# A nanobody against a DUF5626 family protein from Lentilactobacillus parakefiri

Target sequence: MIYRVSKHGIGWSCSYKVQVKNNHISNVYDLKSNTAVGSLQESTLKKISGKKAKWTGVIKIGVVSLKVSCTTLLKEHRIFIK

Starting nanobody, numbered sequentially along the chain: QVQLVESGGGLVQAGGSLRLSCGASGTIADLLRMGWYRQASGKQRELVASIAEEDSPKYADSVKGRFTISRDNAKNTVYLQMNSLKPEDTAVYYCKARELKLGILDDYWGQGTQVTVSS

Structure prediction before any mutation:
Amino acid sequence: MIYRVSKHGIGWSCSYKVQVKNNHISNVYDLKSNTAVGSLQESTLKKISGKKAKWTGVIKIGVVSLKVSCTTLLKEHRIFIK
Amino acid sequence: QVQLVESGGGLVQAGGSLRLSCGASGTIADLLRMGWYRQASGKQRELVASIAEEDSPKYADSVKGRFTISRDNAKNTVYLQMNSLKPEDTAVYYCKARELKLGILDDYWGQGTQVTVSS
Repeated sequence: MIYRVSKHGIGWSCSYKVQVKNNHISNVYDLKSNTAVGSLQESTLKKISGKKAKWTGVIKIGVVSLKVSCTTLLKEHRIFIK
Repeated sequence: QVQLVESGGGLVQAGGSLRLSCGASGTIADLLRMGWYRQASGKQRELVASIAEEDSPKYADSVKGRFTISRDNAKNTVYLQMNSLKPEDTAVYYCKARELKLGILDDYWGQGTQVTVSS
């Protein structure tokens, strides 16, 4: 089963695909991200475990940088986005 | 400020192994990424391996399968396990860390540690 998960914040968005096999995350891929202002300095998509994946980004706006993230949790065959 | 101190370099025969360590000290906030670069004599400094704080490693093609980067966030320390060493791995190895502190990104470098692989 393949899901596309997404998260939107003020001035940014991300989405990625999560492959689930046997009630476990088997792969995360196809990251797409956008920033309305500033520039993306860091971008890391990682399967943390069979139940968790996370994207972390760092966006620089002028001289200030902000850490943003999108976390996927798999609980009892359901996907939750944080 | 962050200070980086490398250790574990030395002379080793081809096919051997070394483990590099780099500890970060000082006033430390969020070390987003730590990694290893190397510079052979007469060449440009190149990325060897880097790792984000969520344990997301990246490797240069020339070291994939032979080198392993790892990170202990509690100790602010990054490690490079170097196996199956070749003479072409001879270089000064530099630790790098990227820190996010109060909204400011800064990069820090260590002084380097020499790795020499003899045939």

All structures here, and all verdicts on whether a swap helps binding, are computed rather than measured.

## CDR2 and the target's strands

Q: Is the A52F candidate predicted to bind better than the starting nanobody?

A: Yes, and it becomes the current lead. In CDR2, Ala52 rests only on target Thr44, whereas Phe52 also reaches Glu42, Thr56 and Val58. The ring probably covers strand surface that a methyl group leaves bare. The pose shifts too, and the losses include binder Arg98's salt bridge to target Glu42.

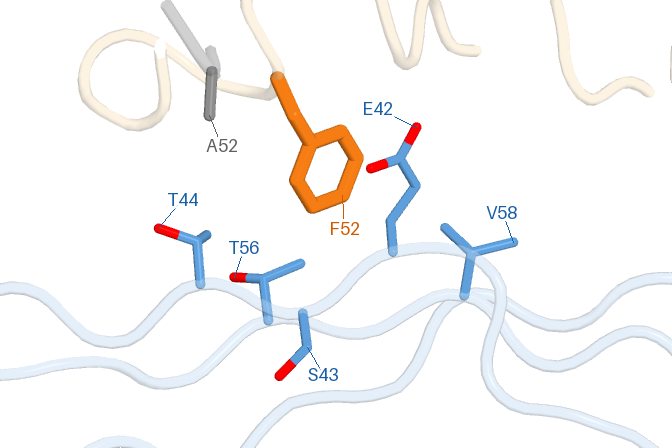
A52F, with the old side chain gray, the new one orange, and target Glu42, Ser43, Thr44, Thr56 and Val58 blue. In every panel, a dashed line is a polar contact in that particular model; the text follows the consensus of the predictions, so the two can differ.

Q: Could D55W weaken the interaction with the target?

A: Unlikely; it is predicted to strengthen it, and the swap is kept. Asp55 in CDR2 lies against target Lys46. Trp55 spreads across Thr44, Lys46 and Ile48 and hydrogen-bonds to Thr44. An indole, broad and greasy but with a hydrogen-bond donor, seems suited to this mixed patch. Binder Glu53 meanwhile trades its salt bridge with target Lys67 for a hydrogen bond to Thr56.

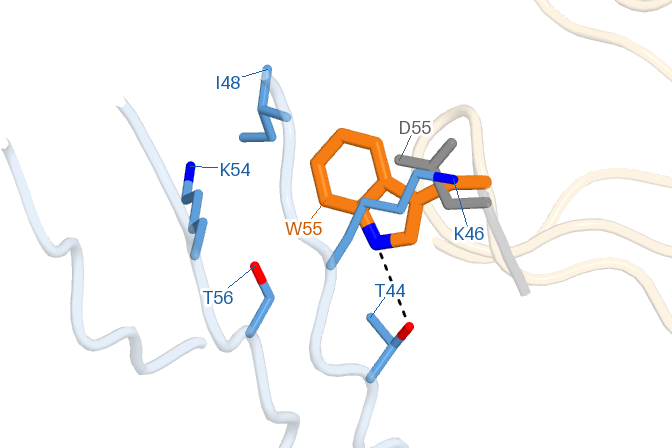
D55W beside target Thr44, Lys46 and Ile48.

## Around the target's lysines and Thr44

Q: Is L105K better, worse or the same as the current lead for binding?

A: About the same, by prediction, so Leu105 stays. Either CDR3 side chain leans on target Ser65. The lysine also brings its charge near target Lys60, apparently at little net cost.

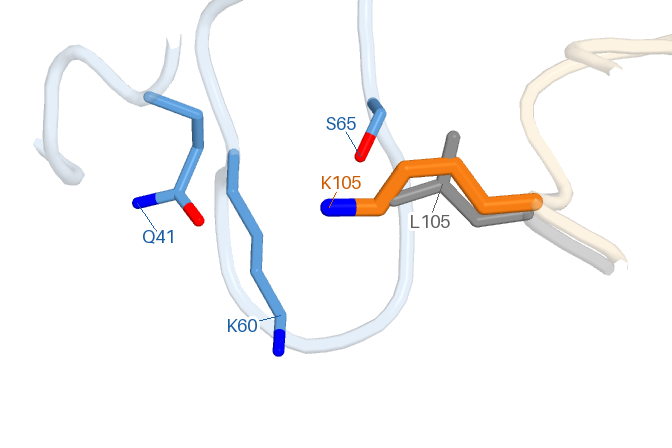
L105K with target Gln41, Lys60 and Ser65.

Q: Should I expect D30E to leave binding intact, or change it?

A: Expect it to stay intact; the swap is not adopted. Both acids form a salt bridge from CDR1 to target Lys67. The longer Glu30 also nestles against that lysine, which regains its bridge to binder Glu53 but loses touch with binder Leu100. These changes may cancel.

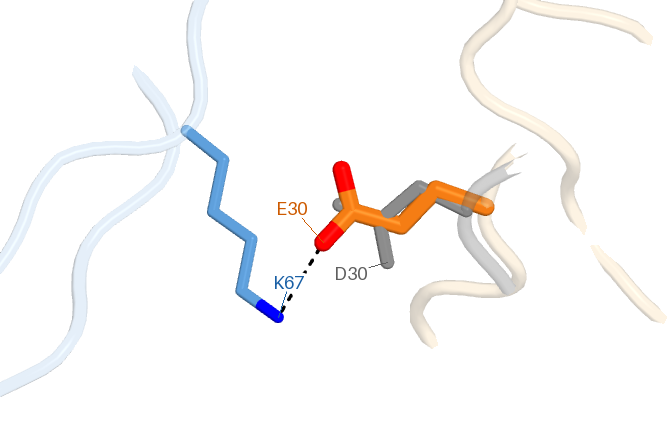
D30E next to target Lys67.

Q: What would you expect E53L+S56P+I104F to do to binding strength, if anything?

A: Probably weaken it greatly, so the candidate is dropped. In the current lead, Glu53 hydrogen-bonds to target Thr56, Ser56 sits against target Thr44, and Ile104 grazes target Val63. The candidate cannot be placed reliably on the target, so its contacts are unknown, and no single swap can be blamed.

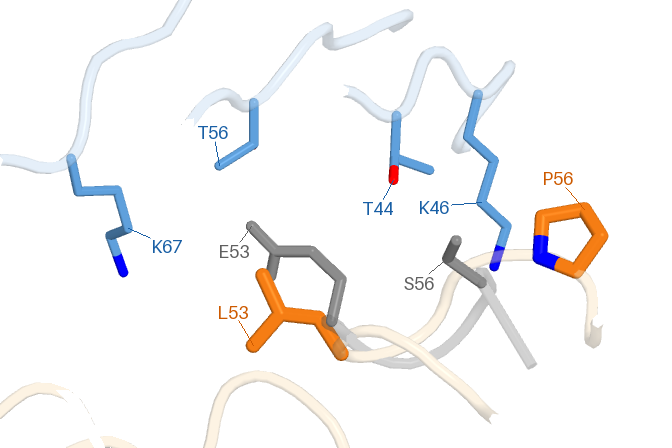
E53L+S56P near target Thr44, Lys46, Thr56 and Lys67.

Q: Is the S56A candidate predicted to be the better binder?

A: No, it is predicted worse, and Ser56 stays. The CDR2 serine rests on target Thr44, while alanine only brushes Thr44 and Lys46. Despite new salt bridges elsewhere, binder Phe52 loses target Val58 and binder Glu53 loses target Thr56. The hydroxyl may help seat the loop.

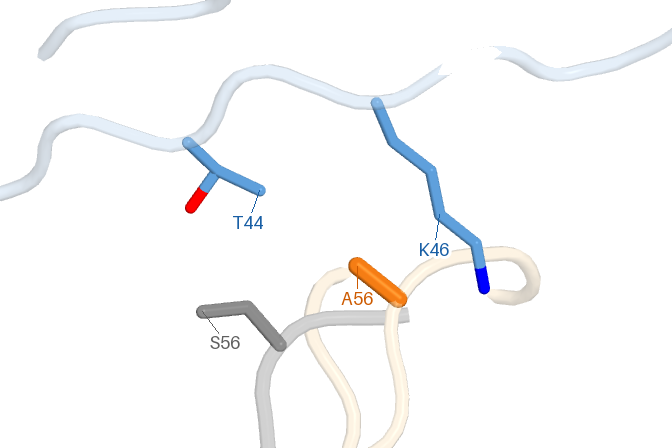
S56A with target Thr44 and Lys46.

Q: Could R33N+E53S+L100N weaken the interaction?

A: Yes, the predicted loss is large, and the current lead stands. The swaps replace Arg33, which pairs with target Glu42; Glu53, which hydrogen-bonds to target Thr56; and Leu100, which lies on target Ser65 and Lys67. With every CDR altered and no trustworthy model of the complex, the damage cannot be apportioned.

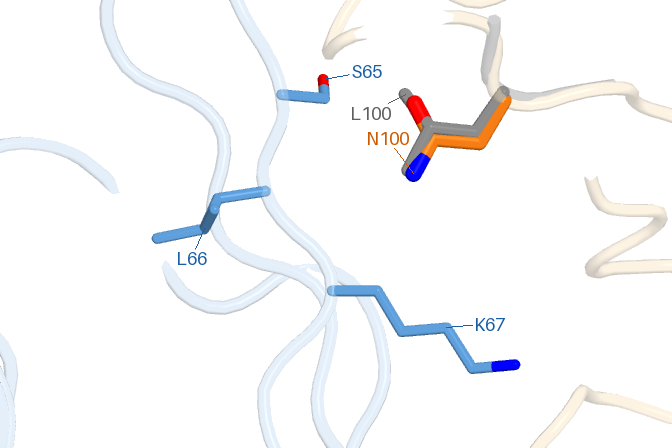
L100N, laid onto the earlier design's pose, with target Ser65, Leu66 and Lys67.

## The rim of the interface

Q: For binding, is L105V better, worse or the same as the current lead?

A: Better, as computed, and it is carried forward. Leu105 in CDR3 presses on target Ser65, which the shorter valine hardly reaches. Nothing new forms, so the contacts do not explain the gain.

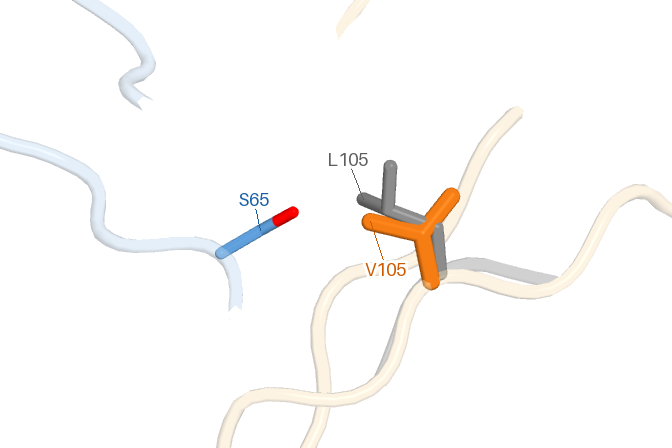
L105V beside target Ser65.

Q: Should I expect A29S to change binding or leave it intact?

A: Predicted binding is about unchanged, and Ala29 stays. Neither residue at this CDR1 position keeps hold of the target, so the added hydroxyl presumably finds no partner there.

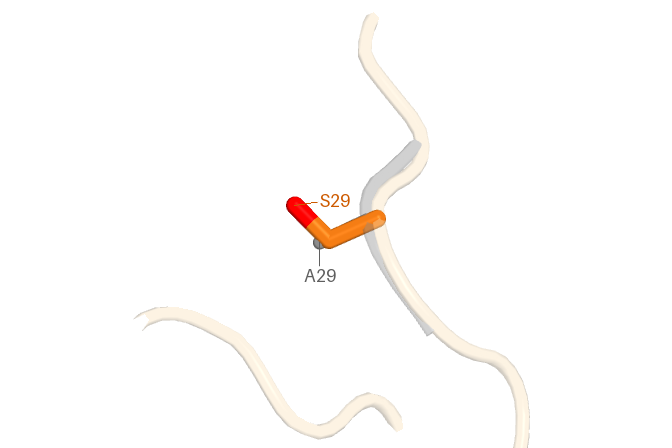
A29S, with no target residue close enough to draw.

Q: What, if anything, would you expect L102F to do to binding?

A: Probably nothing, and the current lead is unchanged. Neither leucine nor phenylalanine at this CDR3 position makes lasting contact with the target, which may be why the extra bulk matters little.

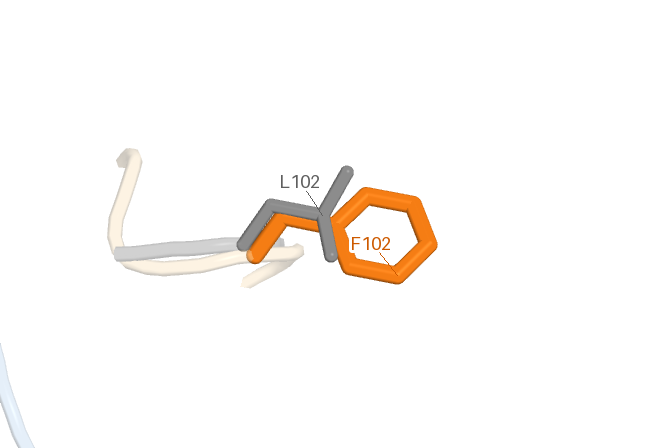
L102F, with no target residue near enough to show.

## CDR1 and CDR2 around target Val58 and Thr56

Q: Is L32V predicted to give the better binder?

A: No, a far worse one, and it is discarded. Leu32 in CDR1 makes a hydrophobic contact with target Val58. Valine, apparently too short, loses it and merely skims target Lys67. Binder Trp55 also comes away from target Ile48.

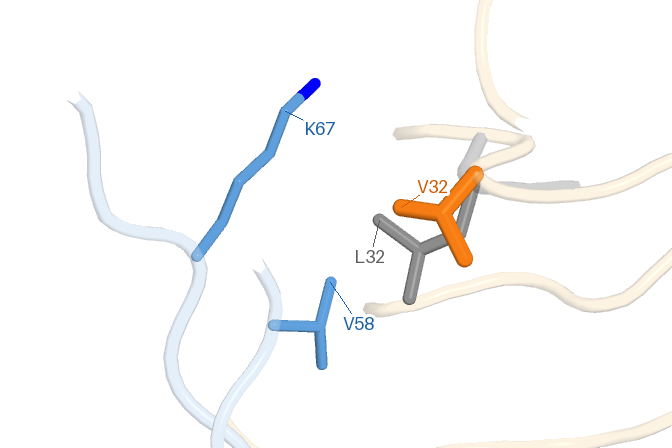
L32V with target Val58 and Lys67.

Q: Could L32F weaken the interaction?

A: Yes, it is predicted to, so Leu32 remains. Phe32 keeps target Val58 and adds Glu42, but binder Trp55 loses target Ile48 and binder Glu53 loses its hydrogen bond to target Thr56. The bulkier ring may nudge CDR2 out of position.

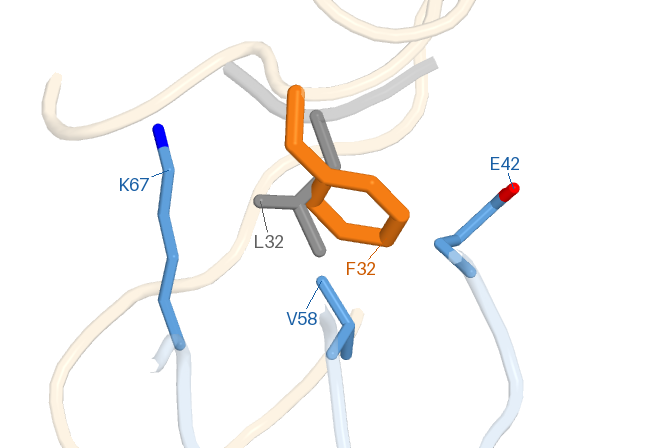
L32F with target Glu42, Val58 and Lys67.

Q: Is S56N+P57T+L102F better, worse or the same as the current lead?

A: Better, by prediction, and all three swaps are kept. Asn56 rests on target Thr44 as serine does and adds a hydrogen bond to it, while binder Glu53 regains its salt bridge to target Lys67. Binder positions 57 and 102 have no consistent target contact before or after. The new amide is a plausible cause, and L102F alone makes little difference, but no candidate separates S56N from P57T.

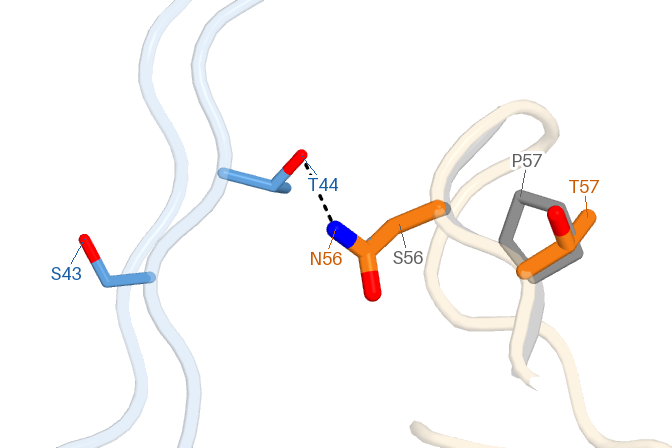
S56N+P57T near target Ser43 and Thr44.

Q: Should I expect E53H to leave binding intact?

A: No, expect a large change for the worse; Glu53 stays. His53 still lies on target Thr56 and even hydrogen-bonds to it, but the salt bridge to target Lys67 is gone. Although that bridge comes and goes among candidates, a negative charge in this part of CDR2 appears to matter.

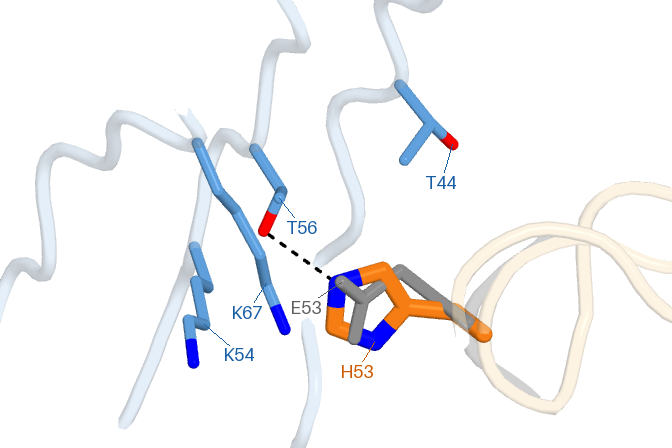
E53H among target Thr44, Lys54, Thr56 and Lys67.

Q: What would you expect L32D to do to binding strength?

A: Probably weaken it sharply, so it is set aside. Where leucine sits firmly on target Val58, aspartate only grazes Val58 and Lys67. Binder Glu53 loses its salt bridge, though binder Arg98 gains one to target Glu42. A short, charged group is likely a poor partner for a nonpolar valine.

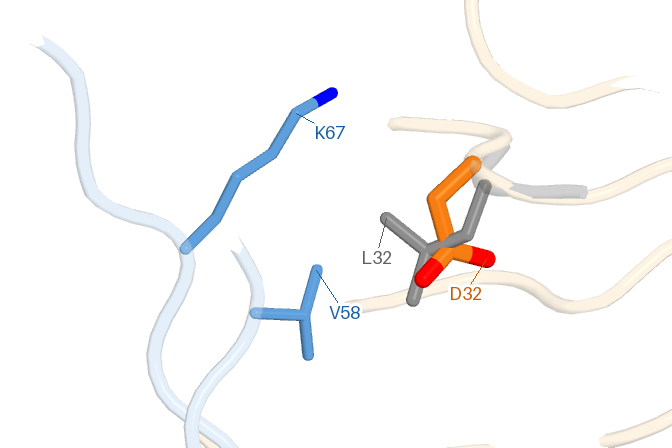
L32D beside target Val58 and Lys67.

## Along target Ser65 to Lys67 and across to Val58

Q: Is the G103Y candidate predicted to be the better binder?

A: No, it is predicted comparable, and Gly103 stays. Both residues make a backbone-to-backbone hydrogen bond from CDR3 to target Ser65. The ring adds contact with target Val64 and Leu66 without evident benefit, suggesting that the main chain does the work here.

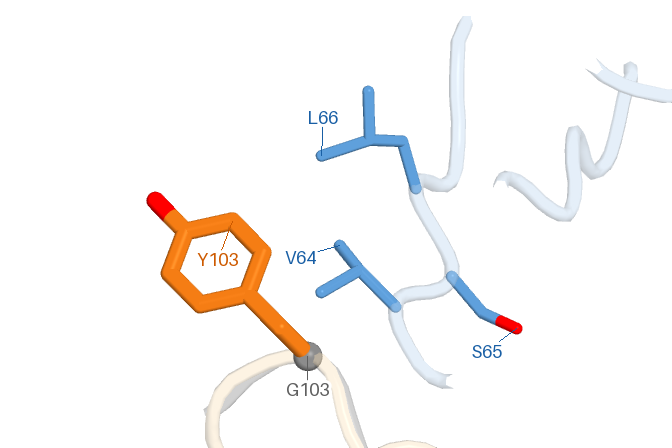
G103Y alongside target Val64, Ser65 and Leu66.

Q: Could F52L weaken the interaction?

A: Yes, severely in the prediction, and Phe52 is retained. Its ring spans target Glu42, Thr44, Thr56 and Val58, whereas the leucine candidate settles into no dependable pose. Since phenylalanine also outperforms alanine, the site seems to need a broad, flat side chain.

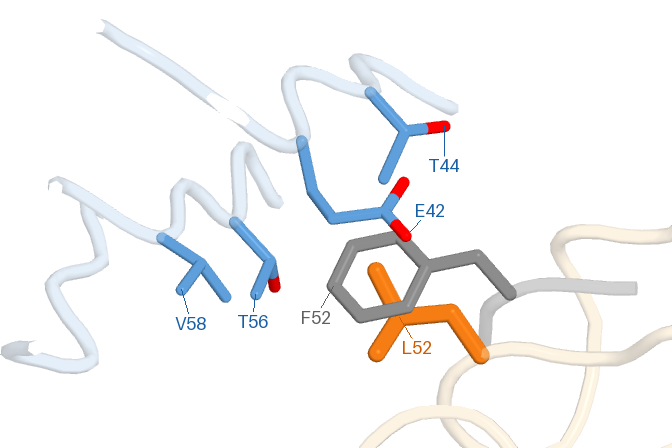
F52L with target Glu42, Thr44, Thr56 and Val58.

Q: Is L100Y better, worse or the same as the current lead for binding?

A: Worse, as modelled, so Leu100 stays. Both CDR3 residues lie along target Ser65, Leu66 and Lys67, and tyrosine adds hydrogen bonds to the backbone of Ser65 and Lys67. The contacts do not account for the loss, a reminder that extra hydrogen bonds guarantee nothing.

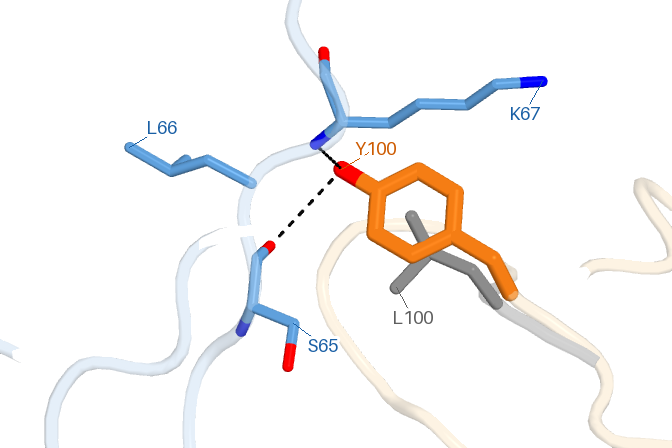
L100Y against target Ser65, Leu66 and Lys67.

Q: Should I expect L32Q to leave binding intact, or change it?

A: Expect it to become much weaker; the swap is not kept. Gln32 in CDR1 reaches target Val58 just as leucine does, so reach alone is not enough. Taken with valine, phenylalanine and aspartate, this suggests that both leucine's shape and its nonpolar character count.

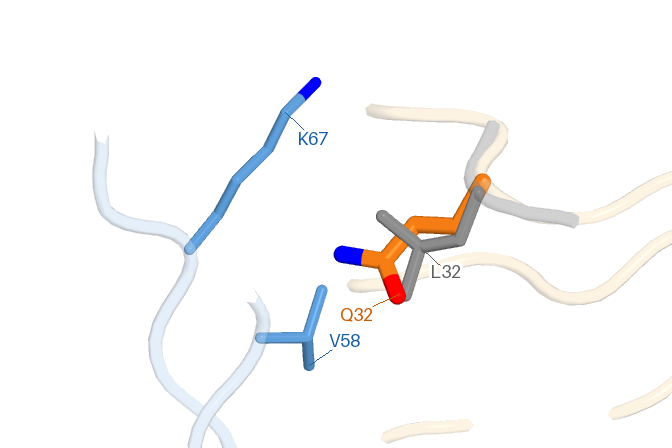
L32Q near target Val58 and Lys67.

## The whole interface

The best design carries A52F+D55W+S56N+P57T+L102F+L105V and is predicted to bind far better than the starting nanobody, with a confidently modelled interface.

Final sequence: QVQLVESGGGLVQAGGSLRLSCGASGTIADLLRMGWYRQASGKQRELVASIFEEWNTKYADSVKGRFTISRDNAKNTVYLQMNSLKPEDTAVYYCKARELKFGIVDDYWGQGTQVTVSS

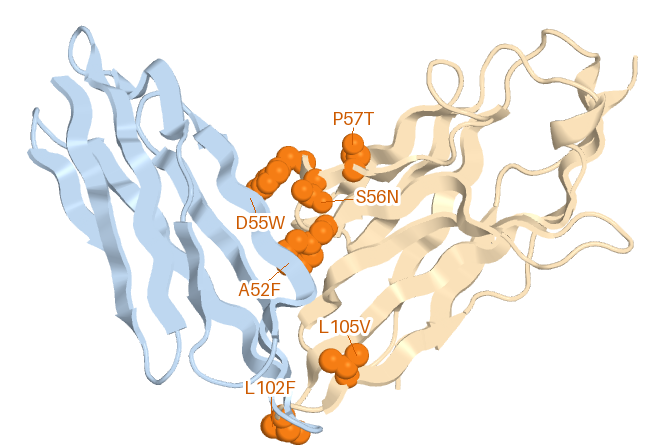
The final complex, with the target pale blue, the binder pale orange, and side chains that differ from the start as orange spheres.

The predictions favor aromatic CDR2 residues laid across the target's strands: Phe52 over target Glu42, Thr44, Thr56 and Val58, and Trp55 over target Thr44, Lys46 and Ile48. Beside them, they favor an acid at binder position 53, near target Lys67, and a small polar residue at 56, against target Thr44. Leucine is preferred at binder position 32, on target Val58, and does better than tyrosine at 100.

The best model also keeps salt bridges from binder Asp30 to target Lys67 and from binder Arg33 to target Glu42, though Arg33 is never tested alone. Glutamate serves about as well at 30, and the backbone bond from 103 to target Ser65 survives a large side chain. Binder positions 29 and 102 tolerate the swaps tried, and valine is favored at 105 for unclear reasons.

The predictions argue against shrinking Phe52, removing the charge at 53, trimming 56 to alanine, or making Leu32 shorter, bulkier or polar.